The starting design is a 119-residue nanobody that sits against a largely helical face of a phosphopantetheine-binding protein from Actinomycetes, using all three CDR loops and part of its framework. The structures and binding effects described here are computed predictions, not experimental results.

Target sequence: MDGLPLTSSGKLDRNALPAPEQSTTATGRGPRDHTEEVLCRLFAELLGVDEVGIDVDFFEHGGHSLLATRLIGRIRKELKVDVKVTMVFRSPTVAQLAAQIEKLSTSSRPQLRPMNV

Starting nanobody sequence: QVQLVESGGGLVQAGGSLRLSCTASGRTFDILSMAWFRQAPGKEREFLATVMWDSGKTYYMDSVKGRFTISRDKGKNTVYLQMDSLKPEDTAVYYCTALEPDYDGELYWGQGTQVTVSS

The predicted pose of the binder on its target:
Amino acid sequence: MDGLPLTSSGKLDRNALPAPEQSTTATGRGPRDHTEEVLCRLFAELLGVDEVGIDVDFFEHGGHSLLATRLIGRIRKELKVDVKVTMVFRSPTVAQLAAQIEKLSTSSRPQLRPMNV
Amino acid sequence: QVQLVESGGGLVQAGGSLRLSCTASGRTFDILSMAWFRQAPGKEREFLATVMWDSGKTYYMDSVKGRFTISRDKGKNTVYLQMDSLKPEDTAVYYCTALEPDYDGELYWGQGTQVTVSS
């Protein structure tokens, strides 16, 4: 189903590889939406691992205060939401943090899509 | 503002133990977490362990898990690092940190306390 317009750079990306790369840990779940995809990537980058499932706890895999402050800076830049460091500490998995971020985003986003539900 | 004062460092033989303390002063702030880092000569500063201030939940890097124990005493605004089975490779300046809930990207750092492990 490649009918969706992919205008990420202002050019049609009709040559993009359509093969989805979905990878989960032995018991973990993979990302289910764009927010979770971004967060999984950021967790992996900051923790120095290849990939992170959405139920992985940031602090159990080497996360700490300094990395948490870097994480919120990256989230603010890439997802354009005003996430606070306390949010990472209260919601330390990708799934939990994504849910908190969605609450912040839905009140300030234009009406683009049904993810508001 | 927060000031952090570490203590408890010193010289110890390999296999020995030390207990570090770090007291936070400046009672006009909340603590979200406190943590210990160390820096050996010629190396970058290394994270060791953290404790969540309210819950007391702790997290450790694999390199020190089982040998080091972080704990806190909320009434004294103090975090501890119990270091057992010390090795010469643990020789470093040990720093504590504190994170406030309202600070984005800034941590308070202590001045450090020297730990030297002789063989």

Residues are numbered sequentially along each chain, not by an antibody scheme. The nanobody's Leu32 and Ser33 in CDR1, Met52 in CDR2 and Leu99 in CDR3 gather around the target's Phe89. Its Tyr59 lies against the target's Phe59 and Glu60, its Leu107 against Ser65 and Leu66, and its framework Phe37 and Phe47 against His64. Salt bridges join the nanobody's Lys57 and Asp104 to the target's Glu60 and Arg76, respectively.

Every mutation below is in the nanobody, and each candidate is made from and compared with the best design so far.

Problem: The nanobody's Tyr59, in CDR2, rests against the target's Phe59 and Glu60. Does Tyr59→Phe give the target a stronger partner?

Solution: No, a weaker one is predicted. The new ring meets the target's Phe59 and Phe89 but leaves Glu60. Elsewhere, the nanobody's Leu99 gains Thr69, while its Ser33 loses Phe89 and its Phe37 loses His64. The hydroxyl may help seat the ring beside the polar Glu60. Tyr59 stays.

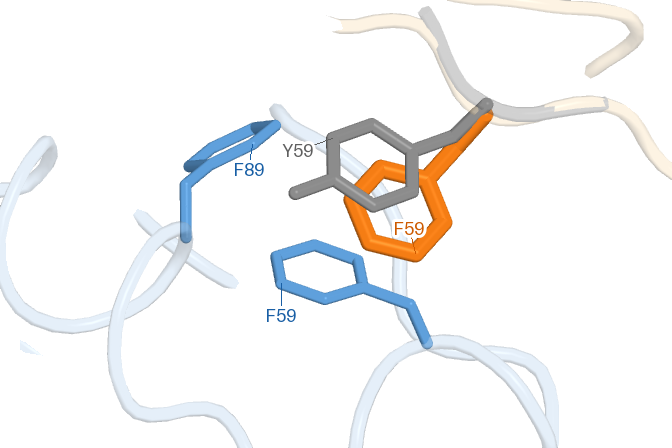
Tyr59→Phe beside the target's Phe59 and Phe89, with the old binder laid onto the new pose, the old side chain gray, the new one orange and target residues blue. Only one of the repeated predictions is pictured each time, with dashes for its possible hydrogen bonds; the text follows the consensus of the predictions, so the two can differ.

Problem: Leu32 in CDR1 contacts the target's Thr86 and Phe89, while Tyr103 in CDR3 grazes Val85. Does a candidate with Leu32→Arg and Tyr103→Phe bind better or worse?

Solution: Much worse, by prediction. It cannot be placed reliably on the target, so its contacts are unknown. A charged arginine may suit this largely nonpolar patch poorly, but the two mutations cannot be judged separately. Neither is kept.

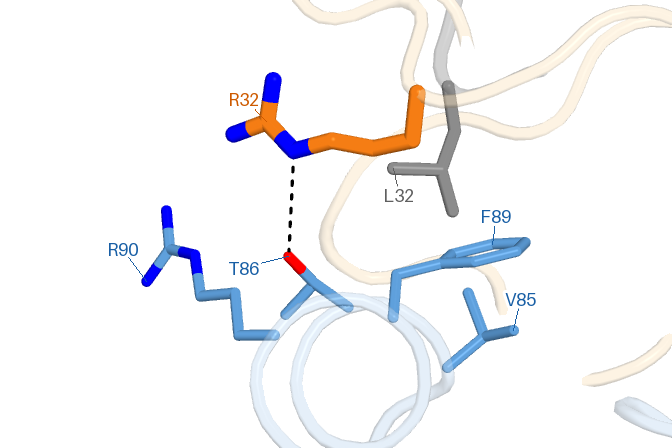
Leu32→Arg, shown with the target's Val85, Thr86, Phe89 and Arg90.

Problem: Leu99 in CDR3 nestles among the target's Ser65, Val85 and Phe89. What does Leu99→Gln do to binding?

Solution: It sharply weakens predicted binding. Glutamine reaches the same residues, so the difference probably lies in chemistry. Burying an amide against valine and phenylalanine costs it favorable interactions with water and offers little in return. Leu99 stays.

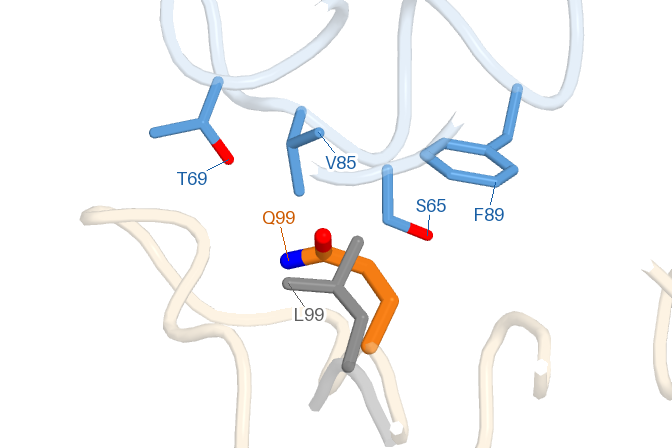
Leu99→Gln among the target's Ser65, Thr69, Val85 and Phe89.

Problem: Leu32 lies against the target's Thr86 and Phe89. True or false: Leu32→Met would impair recognition of the target?

Solution: True, recognition is predicted to suffer. Methionine keeps both partners, so the contacts alone do not explain the drop. Branched leucine may simply fit better than a longer, more flexible chain. The mutation is discarded.

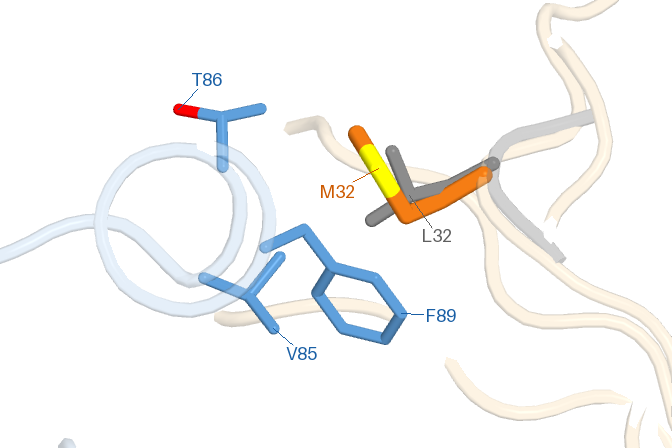
Leu32→Met beside the target's Val85, Thr86 and Phe89.

Problem: At the same CDR1 position, where leucine spans the target's Thr86 and Phe89, does Leu32→Ala make a stronger partner?

Solution: No, the modelled partner is weaker. Alanine still touches Phe89 but falls short of Thr86, and probably buries less nonpolar surface. Leu32 stays.

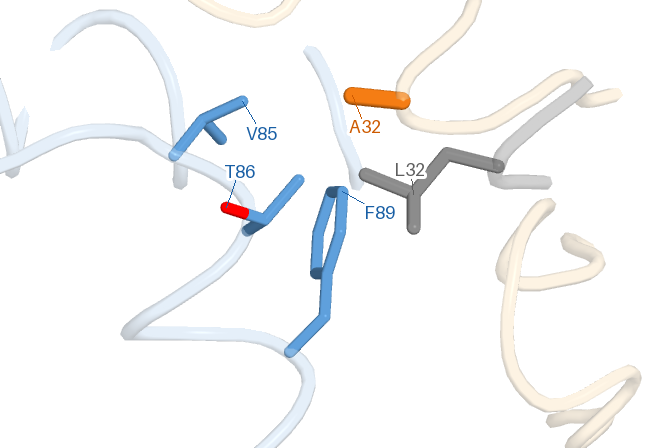
Leu32→Ala beside the target's Val85, Thr86 and Phe89.

Problem: Ser33 in CDR1 hydrogen-bonds to the target's Ser65 and touches Phe89. Leu99 meets Ser65, Val85 and Phe89, and Tyr103 brushes Val85. Is binding better or worse with Ser33→Pro, Leu99→Phe and Tyr103→Asp together?

Solution: Worse; predicted binding drops. Pro33 keeps Phe89 but loses the hydrogen bond, Phe99 adds the target's Thr69 to leucine's partners, and Asp103 makes no lasting contact. The missing bond or crowding by the larger ring could be responsible, though no single mutation can be blamed. All three are dropped.

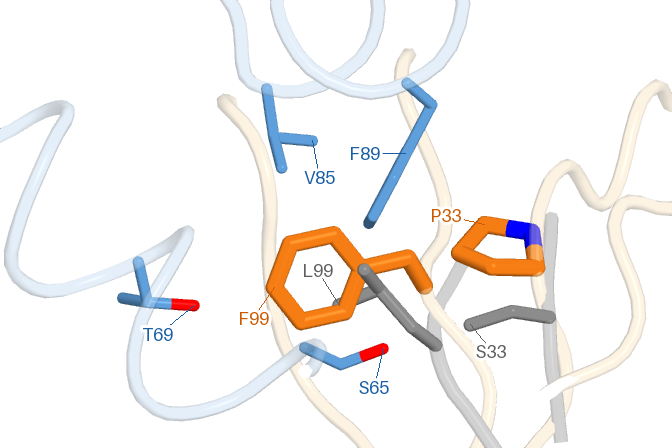
Leu99→Phe and Ser33→Pro with the target's Ser65, Thr69, Val85 and Phe89.

Problem: Met52 in CDR2 contacts the target's Phe59 and Phe89, and Pro101 in CDR3 lightly touches Val85 and Thr86. What do Met52→Phe and Pro101→Ala do to binding?

Solution: They strengthen predicted binding, even though the nanobody's Lys57 loses its salt bridge to Glu60. Phe52 meets both target rings, and Ala101 only skims Thr86. A rigid aromatic side chain plausibly fits those rings better than methionine does, although the alanine may also contribute. Both mutations are carried forward.

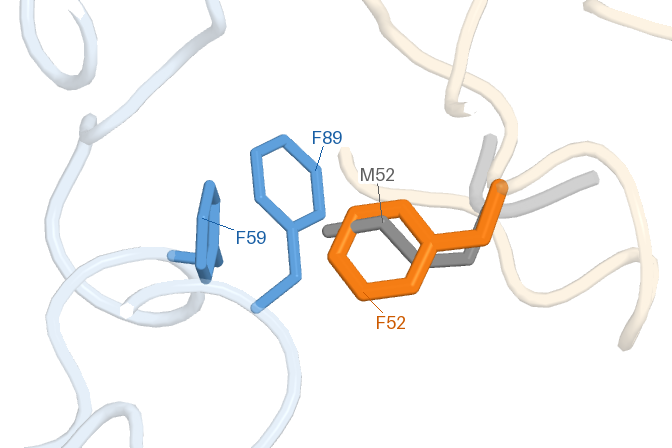
Met52→Phe with the target's Phe59 and Phe89.

Problem: In the updated design, Leu99 contacts the target's Ser65 and Phe89. True or false: Leu99→Tyr would impair recognition?

Solution: True, and the predicted loss is large. Tyr99 keeps those partners, reaches Val85 and hydrogen-bonds to Thr69. The nanobody's Ser33 also recovers its bond to Ser65, absent in the best design so far. These gains do not explain the result. Taken with the glutamine and phenylalanine candidates, it suggests a site that prefers a nonpolar side chain of moderate size. Leu99 stays.

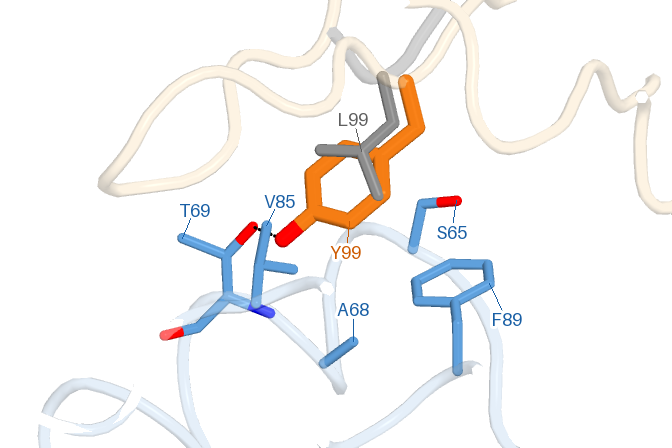
Leu99→Tyr among the target's Ser65, Ala68, Thr69, Val85 and Phe89.

Problem: Ser33 in CDR1 currently touches only the target's Phe89. Does Ser33→Asp give the target a stronger partner?

Solution: Yes, a stronger one is predicted. Asp33 keeps Phe89 and hydrogen-bonds to the target's Ser65. A carboxylate reaches farther than serine's hydroxyl and is a good acceptor, which probably makes this bond more secure. With no other mutation present, the gain belongs to Asp33, and it is carried forward.

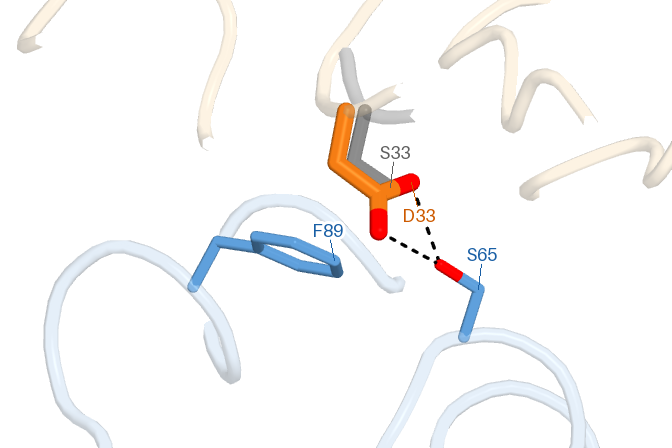
Ser33→Asp beside the target's Ser65 and Phe89.

Problem: Phe29 in CDR1 and Tyr103 in CDR3 have no consistent partners on the target in this design, while Leu107 in CDR3 touches Leu66. Does a candidate with Phe29→Ser, Tyr103→Leu and Leu107→Phe bind better or worse?

Solution: Better; modelled binding improves. Ser29 remains off the interface, Leu103 grazes the target's Arg76 and Lys84, and Phe107 covers Ser65 as well as Leu66. The nanobody's Leu99 also gains Thr69. Broader coverage by the ring at 107 is a plausible cause, but the credit is shared. All three are carried forward.

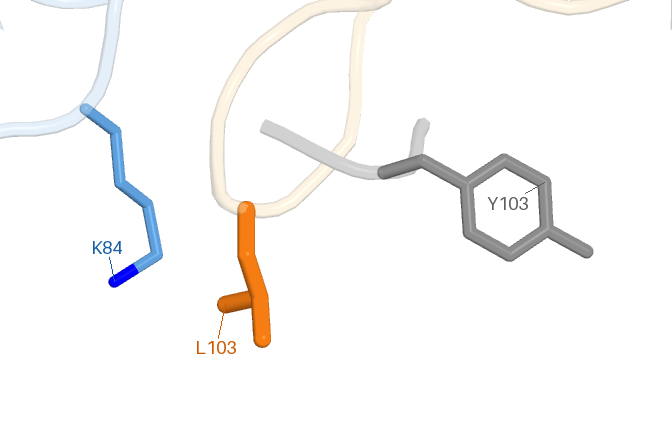
Tyr103→Leu near the target's Lys84, with the old binder laid onto the new pose.

Problem: The nanobody's Tyr59 leans on the target's Phe59 and Glu60, and its Asp104 in CDR3 forms a salt bridge with Arg76. What do Tyr59→Ala and Asp104→Arg do to binding?

Solution: They greatly weaken predicted binding. Ala59 hardly reaches the target's Phe59, and Arg104 finds no stable partner, although the framework's Phe37 picks up Leu66. Removing the ring and putting a positive charge near Arg76 could each be costly, and their shares are unknown. Neither is kept.

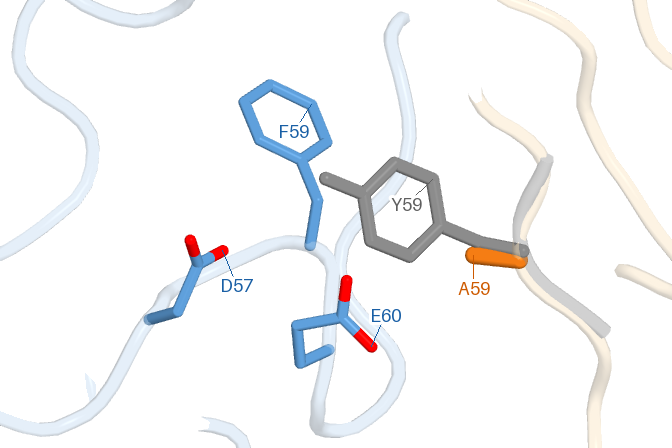
Tyr59→Ala with the target's Asp57, Phe59 and Glu60.

Problem: Phe52 contacts the target's Phe59 and Phe89, and Asp104 pairs with Arg76. True or false: Phe52→Leu together with Asp104→Thr would impair recognition?

Solution: True, the predicted impairment is severe. Leu52 keeps Phe89 but loses Phe59, and the uncharged Thr104 no longer engages the target. Either the reduced packing or the missing salt bridge could account for this. Both mutations are dropped.

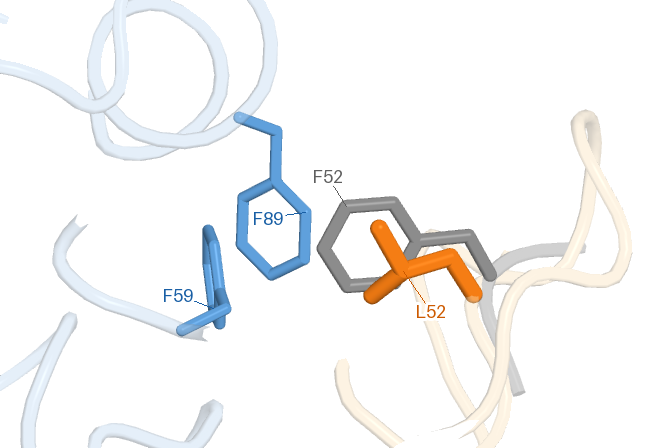
Phe52→Leu with the target's Phe59 and Phe89.

Problem: Leu103 brushes the target's Arg76 and Lys84, and Phe107 covers Ser65 and Leu66. Do the reversions Leu103→Tyr and Phe107→Leu make a stronger partner?

Solution: No, a weaker one is expected. Tyr103 makes no persistent contact, Leu107 keeps only Leu66, and the nanobody's Leu99 loses Thr69. Because Ser29 is still present, at least one of the two CDR3 residues appears to be helping, though it is unclear which. Leu103 and Phe107 stay.

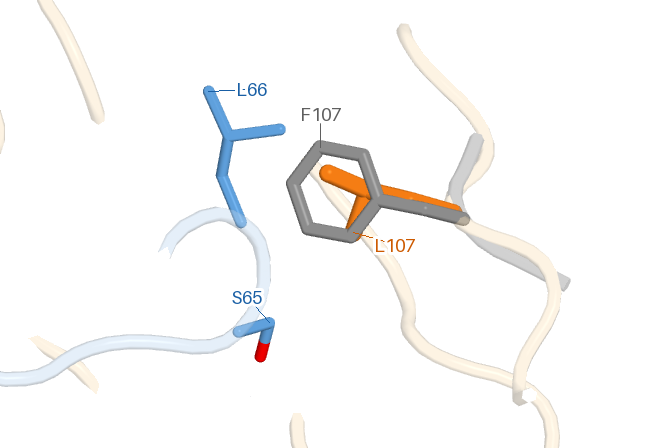
Phe107→Leu beside the target's Ser65 and Leu66, with the old binder laid onto the new pose.

Problem: Phe52 in CDR2 sits against the target's Phe59 and Phe89. Is binding better or worse with Phe52→Tyr?

Solution: Far worse, according to the prediction. Tyrosine still meets both rings, but the nanobody shifts on the target, and its Phe37 gains Leu66. The added hydroxyl probably lacks room or a polar partner in this nonpolar site. Phe52 stays.

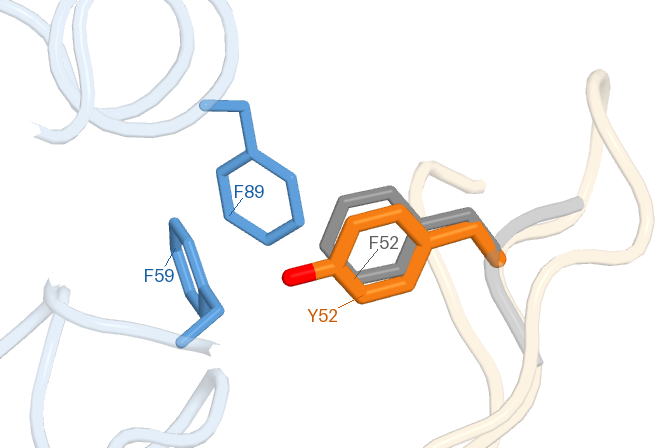
Phe52→Tyr with the target's Phe59 and Phe89.

Problem: With Phe52 bridging the target's Phe59 and Phe89, what does Phe52→Leu alone do to binding?

Solution: It weakens computed binding by a wide margin. Leucine again touches Phe89 and misses Phe59, and it is damaging even with Asp104 in place. Methionine and phenylalanine both reach the two rings, so this position seems to need reach as well as nonpolar character. The mutation is discarded.

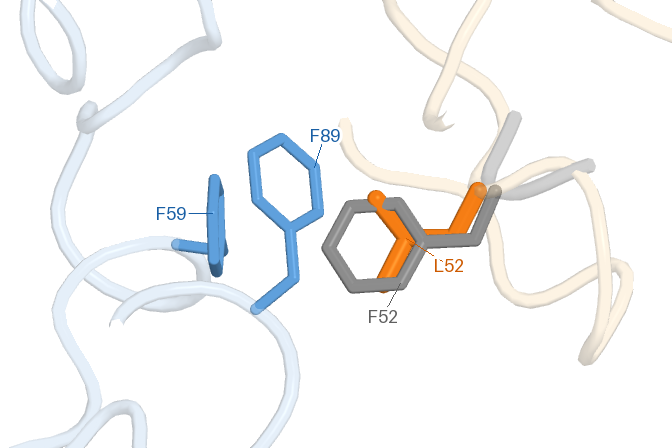
Phe52→Leu on its own, with the target's Phe59 and Phe89.

Problem: Phe52 contacts the target's Phe59 and Phe89, and Leu99 contacts Ser65, Thr69, Val85 and Phe89. True or false: Phe52→Gly with Leu99→Tyr would impair recognition?

Solution: True, predicted recognition falls steeply. No dependable binding arrangement emerges, so new contacts cannot be described. Glycine removes the side chain that spans the target's rings, and Tyr99 has already fared badly alone, so both may contribute. Neither is kept.

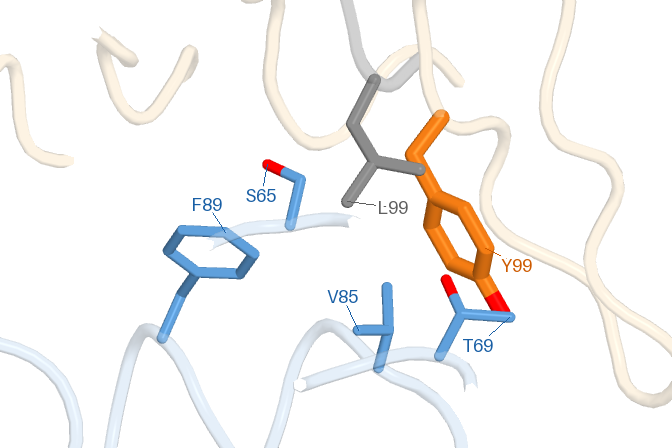
Leu99→Tyr with the target's Ser65, Thr69, Val85 and Phe89.

The best design overall carries Phe29→Ser, Ser33→Asp, Met52→Phe, Pro101→Ala, Tyr103→Leu and Leu107→Phe. It is predicted to bind far better than the starting design, and its interface is modelled with confidence.

Final nanobody sequence: QVQLVESGGGLVQAGGSLRLSCTASGRTSDILDMAWFRQAPGKEREFLATVFWDSGKTYYMDSVKGRFTISRDKGKNTVYLQMDSLKPEDTAVYYCTALEADLDGEFYWGQGTQVTVSS

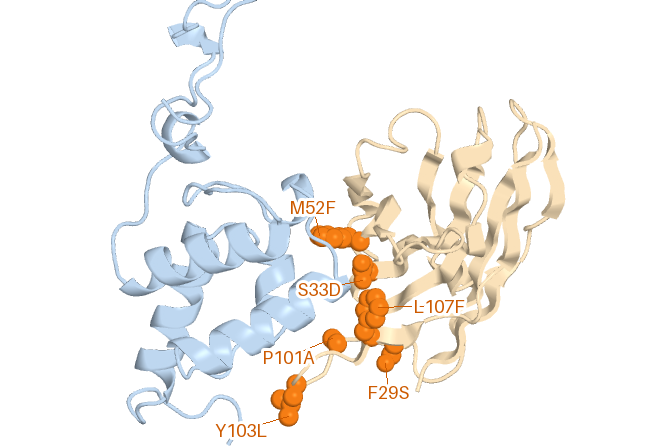
The whole final complex, with the target pale blue, the nanobody pale orange and side chains that differ from the start as orange spheres.

For this target, the predictions favor a close nonpolar fit around its Phe89 and Phe59. On the nanobody, that means leucine at 32, a phenylalanine at 52 that reaches both rings, and leucine at 99 against Ser65, Thr69, Val85 and Phe89. At the polar spots, they favor Asp33 bonding to the target's Ser65 and Tyr59 lying across its Phe59 and Glu60. Asp104 opposite Arg76, and Phe107 over Ser65 and Leu66 with Leu103 nearby, also belong to the favored design, though none is tested alone. The framework's Phe37 and Phe47 cover the target's His64 but are never varied.

The predictions argue against glutamine or tyrosine at nanobody position 99, leucine or tyrosine at 52, methionine or alanine at 32, and removing the hydroxyl at 59. Retaining or adding contacts is not enough when the side chain's size, shape or polarity does not suit the site.